Researcher: A phenylalanine stands out near the start of a leucine-rich helix in our target, a DUF5666 domain-containing protein from Pseudomonadota. The binder is a 79-residue minibinder with three helices.

Target: MKQFKTLLTQLLVITSLMLPWATTAALETFEKAGHITSIGYDTFTMRDQKYRISPSAQLKSNDASRNKFSDFKKGDEIYFKGKILNGVFYVDIIFYEKPDLS

Starting design: DSPLVMLLRRIRDEGRRILREGEPFESLEDEEFVRMMLDYIKMLRGRLRAKPRKSKEEREVISLFSEIISNIERMLAAA

Predicted starting complex, target first:
């Protein structure tokens, strides 16, 4: 377990040095990936954080069964970005790819 | 091969060993750290998947991320 932790820490360090140079926005923004824990009409949660889907939000999907926001379900894995305004997390774009079979 | 690819292969191989040997987490803090890293790695994979065009190296990195994610999820499920 010690070697695994060391390797993960090295990954964090190397990628942290690369990541800040890719972000230039002055606005408070966010970027997340994971599974949907609950879903509403224009909202969803992930890791106890509520996200609101902006009216102008885009969806980029390679799967016809997930071609609009109403298609998403609890447990779906997504990558998404947006902005924080007055403490509210507004989602501007969602990326979905079909799960790989392992 | 790039230093990132070599590092990811080492992480994959160590994850395979841990699963094969059934090595437990040593503490709740270690489990929490690994859980945080799972979320972080998912975000990195998502960022790379979102690119419209990918090099051969980038596709290999995505594949390595996917196996590492699966290995960590299996470790956490056994905890």
């Amino acid at each position: 377990m010690k070697q695994f932790k060391t390797l993960l820490t090295q990954l964090l360090v190397i990628t942290s040095l690369m990541l800040p140079w890719a972000t230039t926005a002055a606005l408070e923004t966010f970027e997340k990936a994971g599974h949907i824990t609950s879903i509403g009409y224009d909202t969803f949660t992930m890791r106890d954080q509520k996200y609101r889907i902006s009216p102008s939000a885009q969806l980029k999907s390679n799967d016809a069964s997930r071609n609009k926001f109403s298609d998403f379900k609890k447990g779906d894995e997504i990558y998404f970005k947006g902005k924080i305004l007055n403490g509210v997390f507004y989602v501007d774009i969602i990326f979905y790819e079909k799960p790989d079979l392992s | 091969d790039s230093p990132l690819v070599m590092l990811l292969r080492r992480i994959r191989d160590e994850g395979r060993r841990i699963l094969r040997e059934g090595e437990p987490f040593e503490s709740l803090e270690d489990e929490e750290f690994v859980r945080m890293m799972l979320d972080y790695i998912k975000m990195l994979r998502g960022r790379l998947r979102a690119k419209p065009r990918k090099s051969k190296e980038e596709r290999e990195v995505i594949s390595l991320f996917s196996e590492i994610i699966s290995n960590i999820e299996r470790m956490l499920a056994a905890a």

How do they meet?

Modeller: Every structure and outcome here is computed, with effects judged by a predicted interface score and nothing measured in a lab. The binder's helices gather around target Phe4, Leu7, Leu8 and Leu11. Its second helix also reaches a sheet bearing target Glu31, Glu77 and Tyr79.

Researcher: What happens with binder Ile11→Lys in the first helix and Glu23→Leu in the following loop?

Modeller: The variant is inferior by the score and is dropped. Ile11 nestles among target Phe4, Leu7, Leu8 and Leu11, while Glu23 hydrogen-bonds to the backbone of target Met1. The mutated binder cannot be placed reliably. Burying a charge among greasy side chains is a plausible cause, but leucine also cannot make that hydrogen bond.

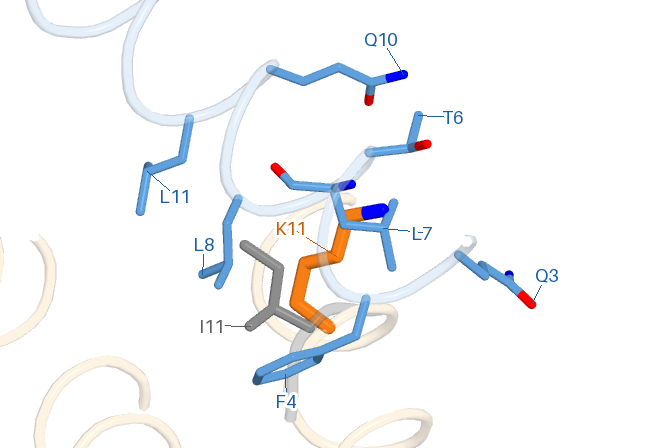
Binder Ile11→Lys, overlaid on the earlier pose near target Phe4, Leu7, Leu8 and Leu11, with the old side chain gray, the new one orange and target residues blue. Dashes in these pictures mark polar contacts in a single prediction; some don't hold up in repeat predictions, and the text doesn't count them.

Researcher: And Leu8→Phe in the binder's first helix, with Asp30→Glu in its second?

Modeller: The predicted effect is neutral, so the starting design stays. Phenylalanine rests on target Leu11 as leucine does. Glu30 gives up the salt bridge to target Lys5 and lies against target Met1 instead. Elsewhere, some contacts form and others disappear.

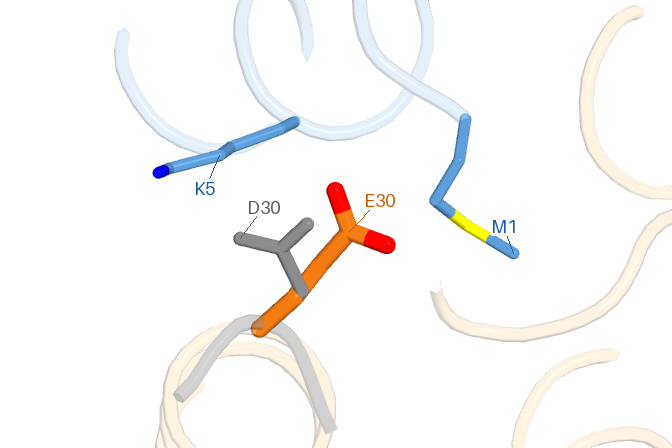
Binder Asp30→Glu beside target Met1 and Lys5.

Researcher: What about binder Asp30→Tyr alone?

Modeller: Its predicted effect is negative, and it is discarded. Tyrosine touches target Met1 and Lys5 and hydrogen-bonds to their backbone, but cannot keep the salt bridge. The glutamate variant loses that bridge without a net penalty, so the bulky ring may be part of the trouble.

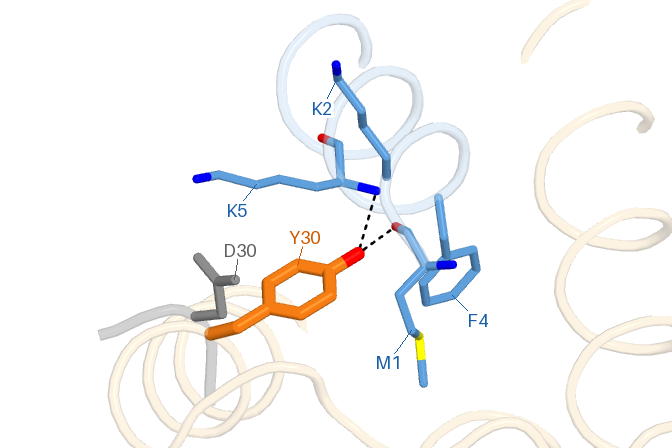
Binder Asp30→Tyr with target Met1, Lys2, Phe4 and Lys5.

Researcher: How does Pro24→Lys, in the binder's loop, fare?

Modeller: It is about level by the score and is not kept. Either side chain only grazes target Met1. Binder Glu26 loses its contact with that methionine at no evident cost.

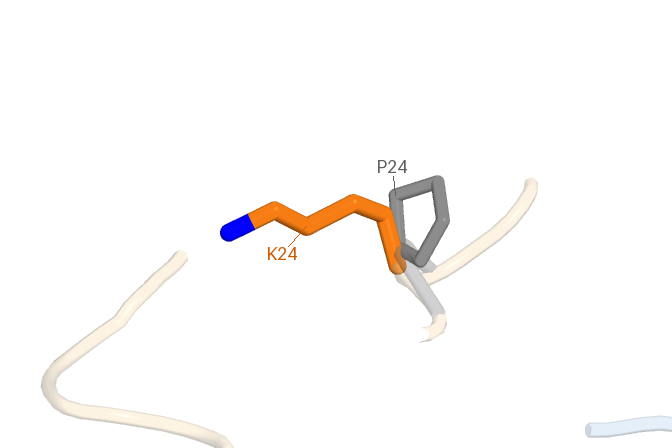
Binder Pro24→Lys, with no target residue near enough to draw.

Researcher: What does Gly46→Ser do in the binder's second helix?

Modeller: The score hardly moves, so glycine stays. Glycine brushes target Tyr79, whereas serine has no consistent partner. The binder shifts, losing salt bridges to target Arg47 and Glu31 while gaining contacts with target Leu19 and Trp21. Those changes may offset each other.

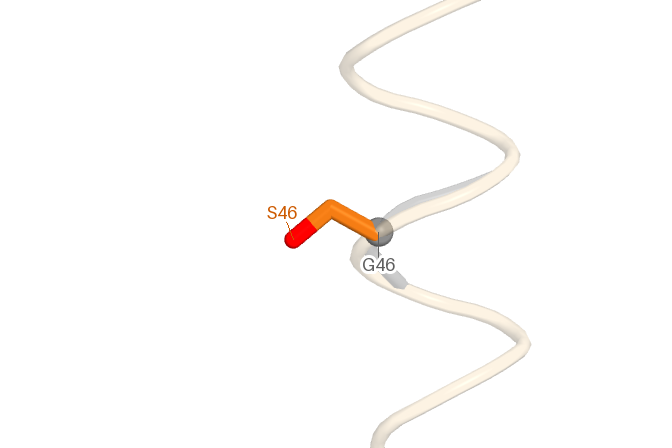
Binder Gly46→Ser, with the old binder overlaid on the new pose and no target residue near enough to draw.

Researcher: And Phe65→Tyr in the binder's third helix?

Modeller: This variant is superior by the score and becomes the best design so far. Phenylalanine makes no lasting contact with the target, while tyrosine just reaches target Thr15, and binder Arg47 now lies against target Tyr79. The added hydroxyl may suit the polar threonine, though so light a touch explains the gain only partly.

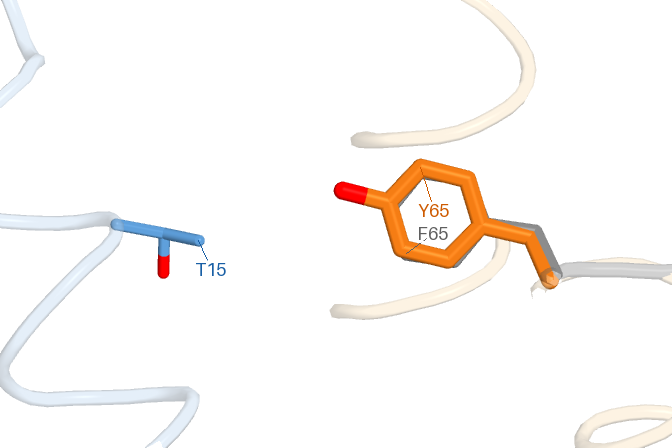
Binder Phe65→Tyr near target Thr15.

Researcher: With Tyr65 in place, what comes of Glu23→Asp and Phe25→Met in the binder's loop?

Modeller: There is no appreciable predicted effect, and neither is carried forward. Aspartate keeps the hydrogen bond to the backbone of target Met1, and both new side chains still touch that residue, although binder Glu26 no longer does. The loop seems to tolerate swaps that preserve its chemistry.

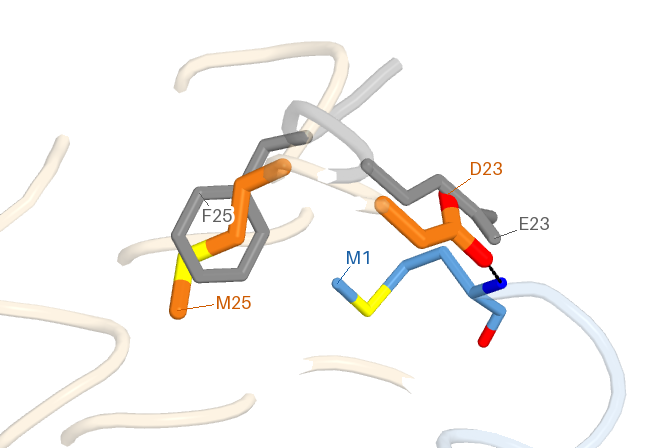
Binder Glu23→Asp and Phe25→Met around target Met1.

Researcher: What about binder Pro24→Lys on this Tyr65 background?

Modeller: It roughly ties with the best design so far, which stays unchanged. As before, position 24 only skims target Met1, and binder Glu26 lets go of it.

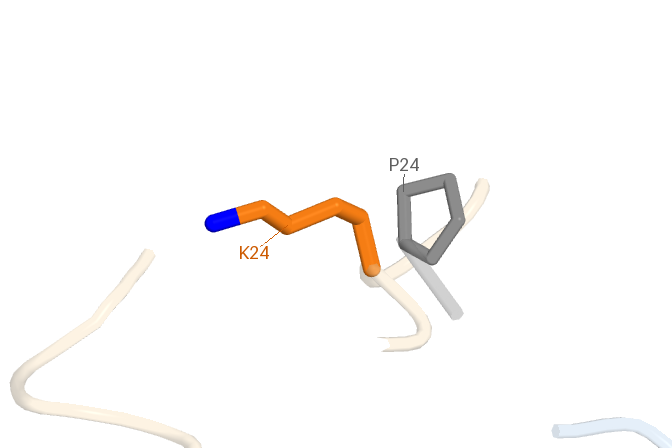
Binder Pro24→Lys, without any target residue in drawing range.

Researcher: Suppose the binder takes Ile11→Tyr in its first helix and Gly46→Phe in its second.

Modeller: The predicted effect is strongly negative, so both are rejected. No dependable arrangement of the complex emerges. Ile11 is closely surrounded by target Phe4 and the neighbouring leucines, and Gly46 lies at the edge of target Tyr79. A large ring could crowd either place, and this pair cannot tell us which.

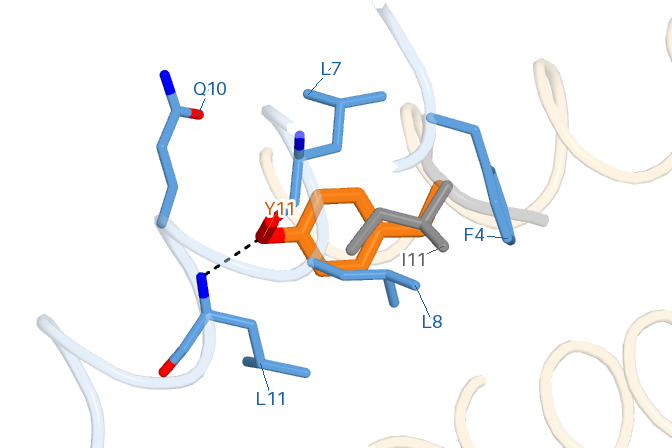
Binder Ile11→Tyr among target Phe4, Leu7, Leu8, Gln10 and Leu11.

Researcher: How about Glu14→Gln in the binder's first helix?

Modeller: It is comparable by the score and is not adopted. Glutamate lies against target Gln3, Phe4 and Leu7. Glutamine leaves Phe4, keeps the others and hydrogen-bonds to Gln3. A negative charge therefore seems unnecessary here.

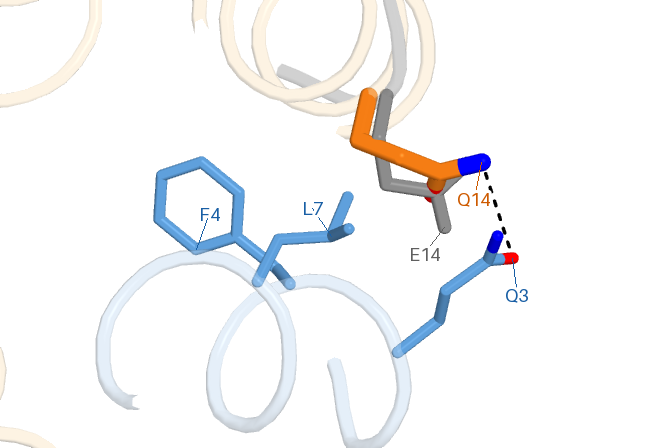
Binder Glu14→Gln beside target Gln3, Phe4 and Leu7.

Researcher: And Ile18→Gln in the binder's first helix, together with Phe33→Met in its second?

Modeller: Together their predicted effect is neutral, and the best design so far stands. Position 18 keeps target Met1 but loses Phe4, while position 33 keeps target Lys5 but loses Leu8. Binder Leu7 also parts from target Leu7. Thinner hydrophobic packing would normally be costly, so the contacts do not explain this tolerance.

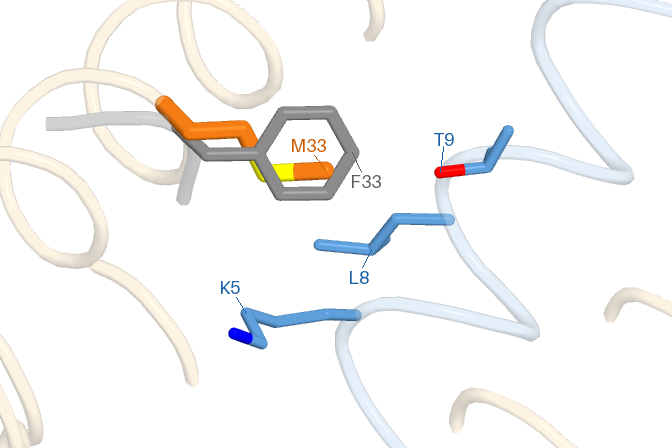
Binder Phe33→Met with target Lys5, Leu8 and Thr9.

Researcher: What follows from binder Leu7→Ala in the first helix and Met43→Lys in the second?

Modeller: By the score this variant is inferior, and it is set aside. Binder Leu7 spans target Leu7, Gln10 and Leu11, whereas the small alanine merely brushes target Ile14. Lys43 touches target Glu31 as methionine does, with no salt bridge despite their opposite charges. Binder Arg47 also leaves target Tyr79. The lost leucine packing is a reasonable suspect, but either mutation could be responsible.

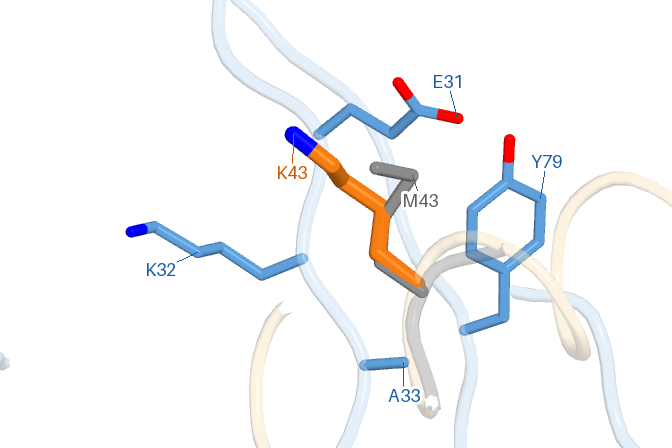
Binder Met43→Lys facing target Glu31, Lys32, Ala33 and Tyr79.

Researcher: What does Gly15→Val do in the binder's first helix?

Modeller: It leaves the score essentially unchanged and is not retained. Valine settles against target Phe4, which glycine hardly reaches, but binder Ile11 loses its own contact with that ring. One hydrophobic contact apparently replaces another.

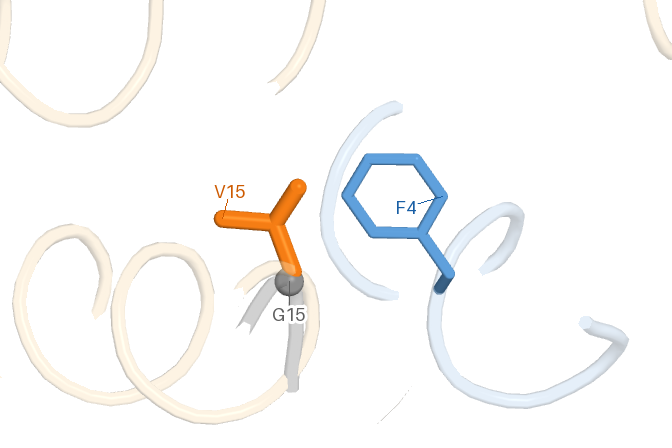
Binder Gly15→Val next to target Phe4.

Researcher: And Pro24→Lys in the binder's loop, with Lys42→Leu in its second helix?

Modeller: The predicted effect is strongly positive, and both mutations enter the best design so far. Position 24 still only grazes target Met1. Lys42 touches target Ala33 and forms a salt bridge with target Glu77. Leucine keeps the Ala33 contact, and binder Arg45 and Arg49 now pair with Glu77 instead. Since Pro24→Lys alone is neutral on this background, Lys42→Leu probably drives the gain, though the two could cooperate. Leucine may suit the nonpolar alanine better while leaving the glutamate free for the arginines.

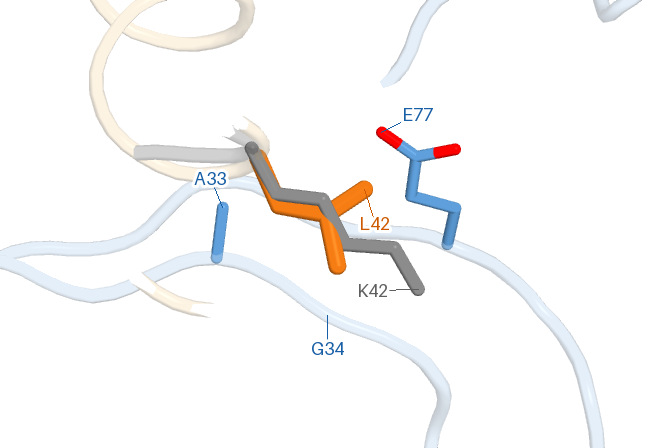
Binder Lys42→Leu near target Ala33, Gly34 and Glu77.

Researcher: From there, how does the neighbouring binder mutation Met43→Arg fare?

Modeller: It is inferior by the score, so methionine stays. In this design Met43 lies across target Glu31 and Lys32. Arginine touches only Glu31 and, like lysine earlier, forms no salt bridge. The spot may prefer an uncharged side chain, perhaps because target Lys32 is itself positive.

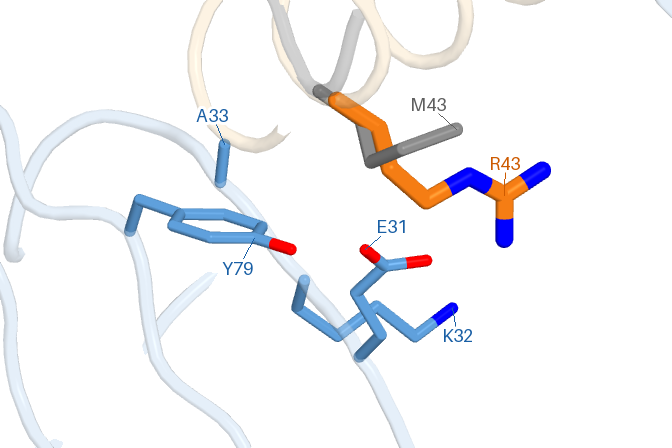
Binder Met43→Arg facing target Glu31, Lys32, Ala33 and Tyr79.

Researcher: What about binder Ile18→Val in the first helix and Arg49→Glu in the second?

Modeller: That variant is far inferior by the score and is dropped. The shorter valine keeps target Met1 but loses Phe4. Arg49 forms salt bridges with target Glu77 and Glu97, whereas glutamate finds no stable partner. The binder shifts, and its Ile11 loses target Leu8. Charge repulsion is the likelier cause, since the earlier Gln18 variant loses Phe4 without a net penalty, but neither mutation is tested alone.

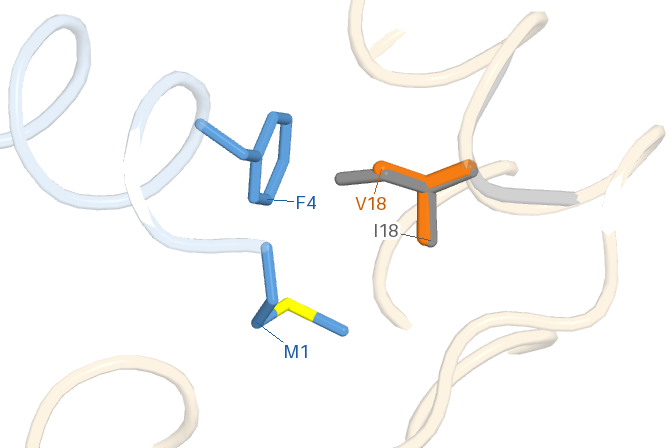
Binder Ile18→Val near target Met1 and Phe4, with the old binder overlaid on the new pose.

Researcher: Which design is best overall?

Modeller: The one carrying Pro24→Lys, Lys42→Leu and Phe65→Tyr. It is far superior to the start by the score, and its interface is predicted with confidence, although whether it really binds is unknown.

Final design: DSPLVMLLRRIRDEGRRILREGEKFESLEDEEFVRMMLDYILMLRGRLRAKPRKSKEEREVISLYSEIISNIERMLAAA

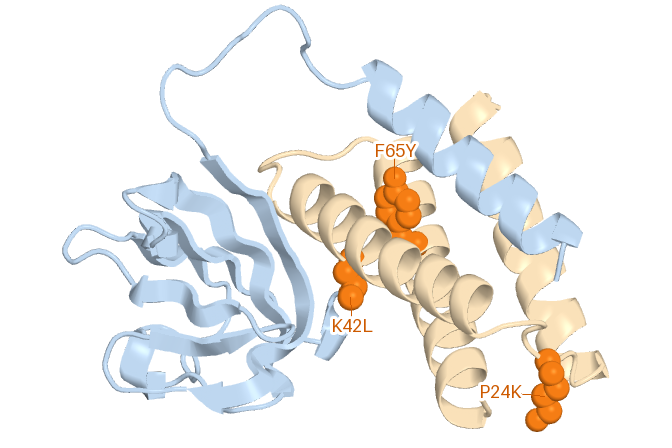
The whole final complex, with the target pale blue, the binder pale orange and the changed binder side chains Lys24, Leu42 and Tyr65 as orange spheres.

Researcher: So what does this target want from a binder?

Modeller: The predictions favor a hydrophobic cradle for the target helix, especially its Phe4, Leu7, Leu8 and Leu11. Binder Ile11 sits at the centre, supported by binder Leu7, Met37, Ile41, Ile72 and Met75. At the rim, binder Asp30 pairs with target Lys5, an acid at binder position 23 meets the backbone of target Met1, and binder Tyr40 hydrogen-bonds to target Thr15, with binder Tyr65 close by.

Against the sheet, they favor nonpolar side chains at binder positions 42 and 43, next to arginines at 45, 47 and 49 that meet the target's acidic Glu31, Glu77 and Glu97.

They disfavor tyrosine at binder position 30 and arginine at 43. On the less certain evidence of paired mutations, they also argue against a charge or large ring at binder position 11, alanine at 7, a bulky residue at 46 and an acid at 49. Binder positions 14, 15 and 24 tolerate the mutations tried, with no predicted gain from any of them alone.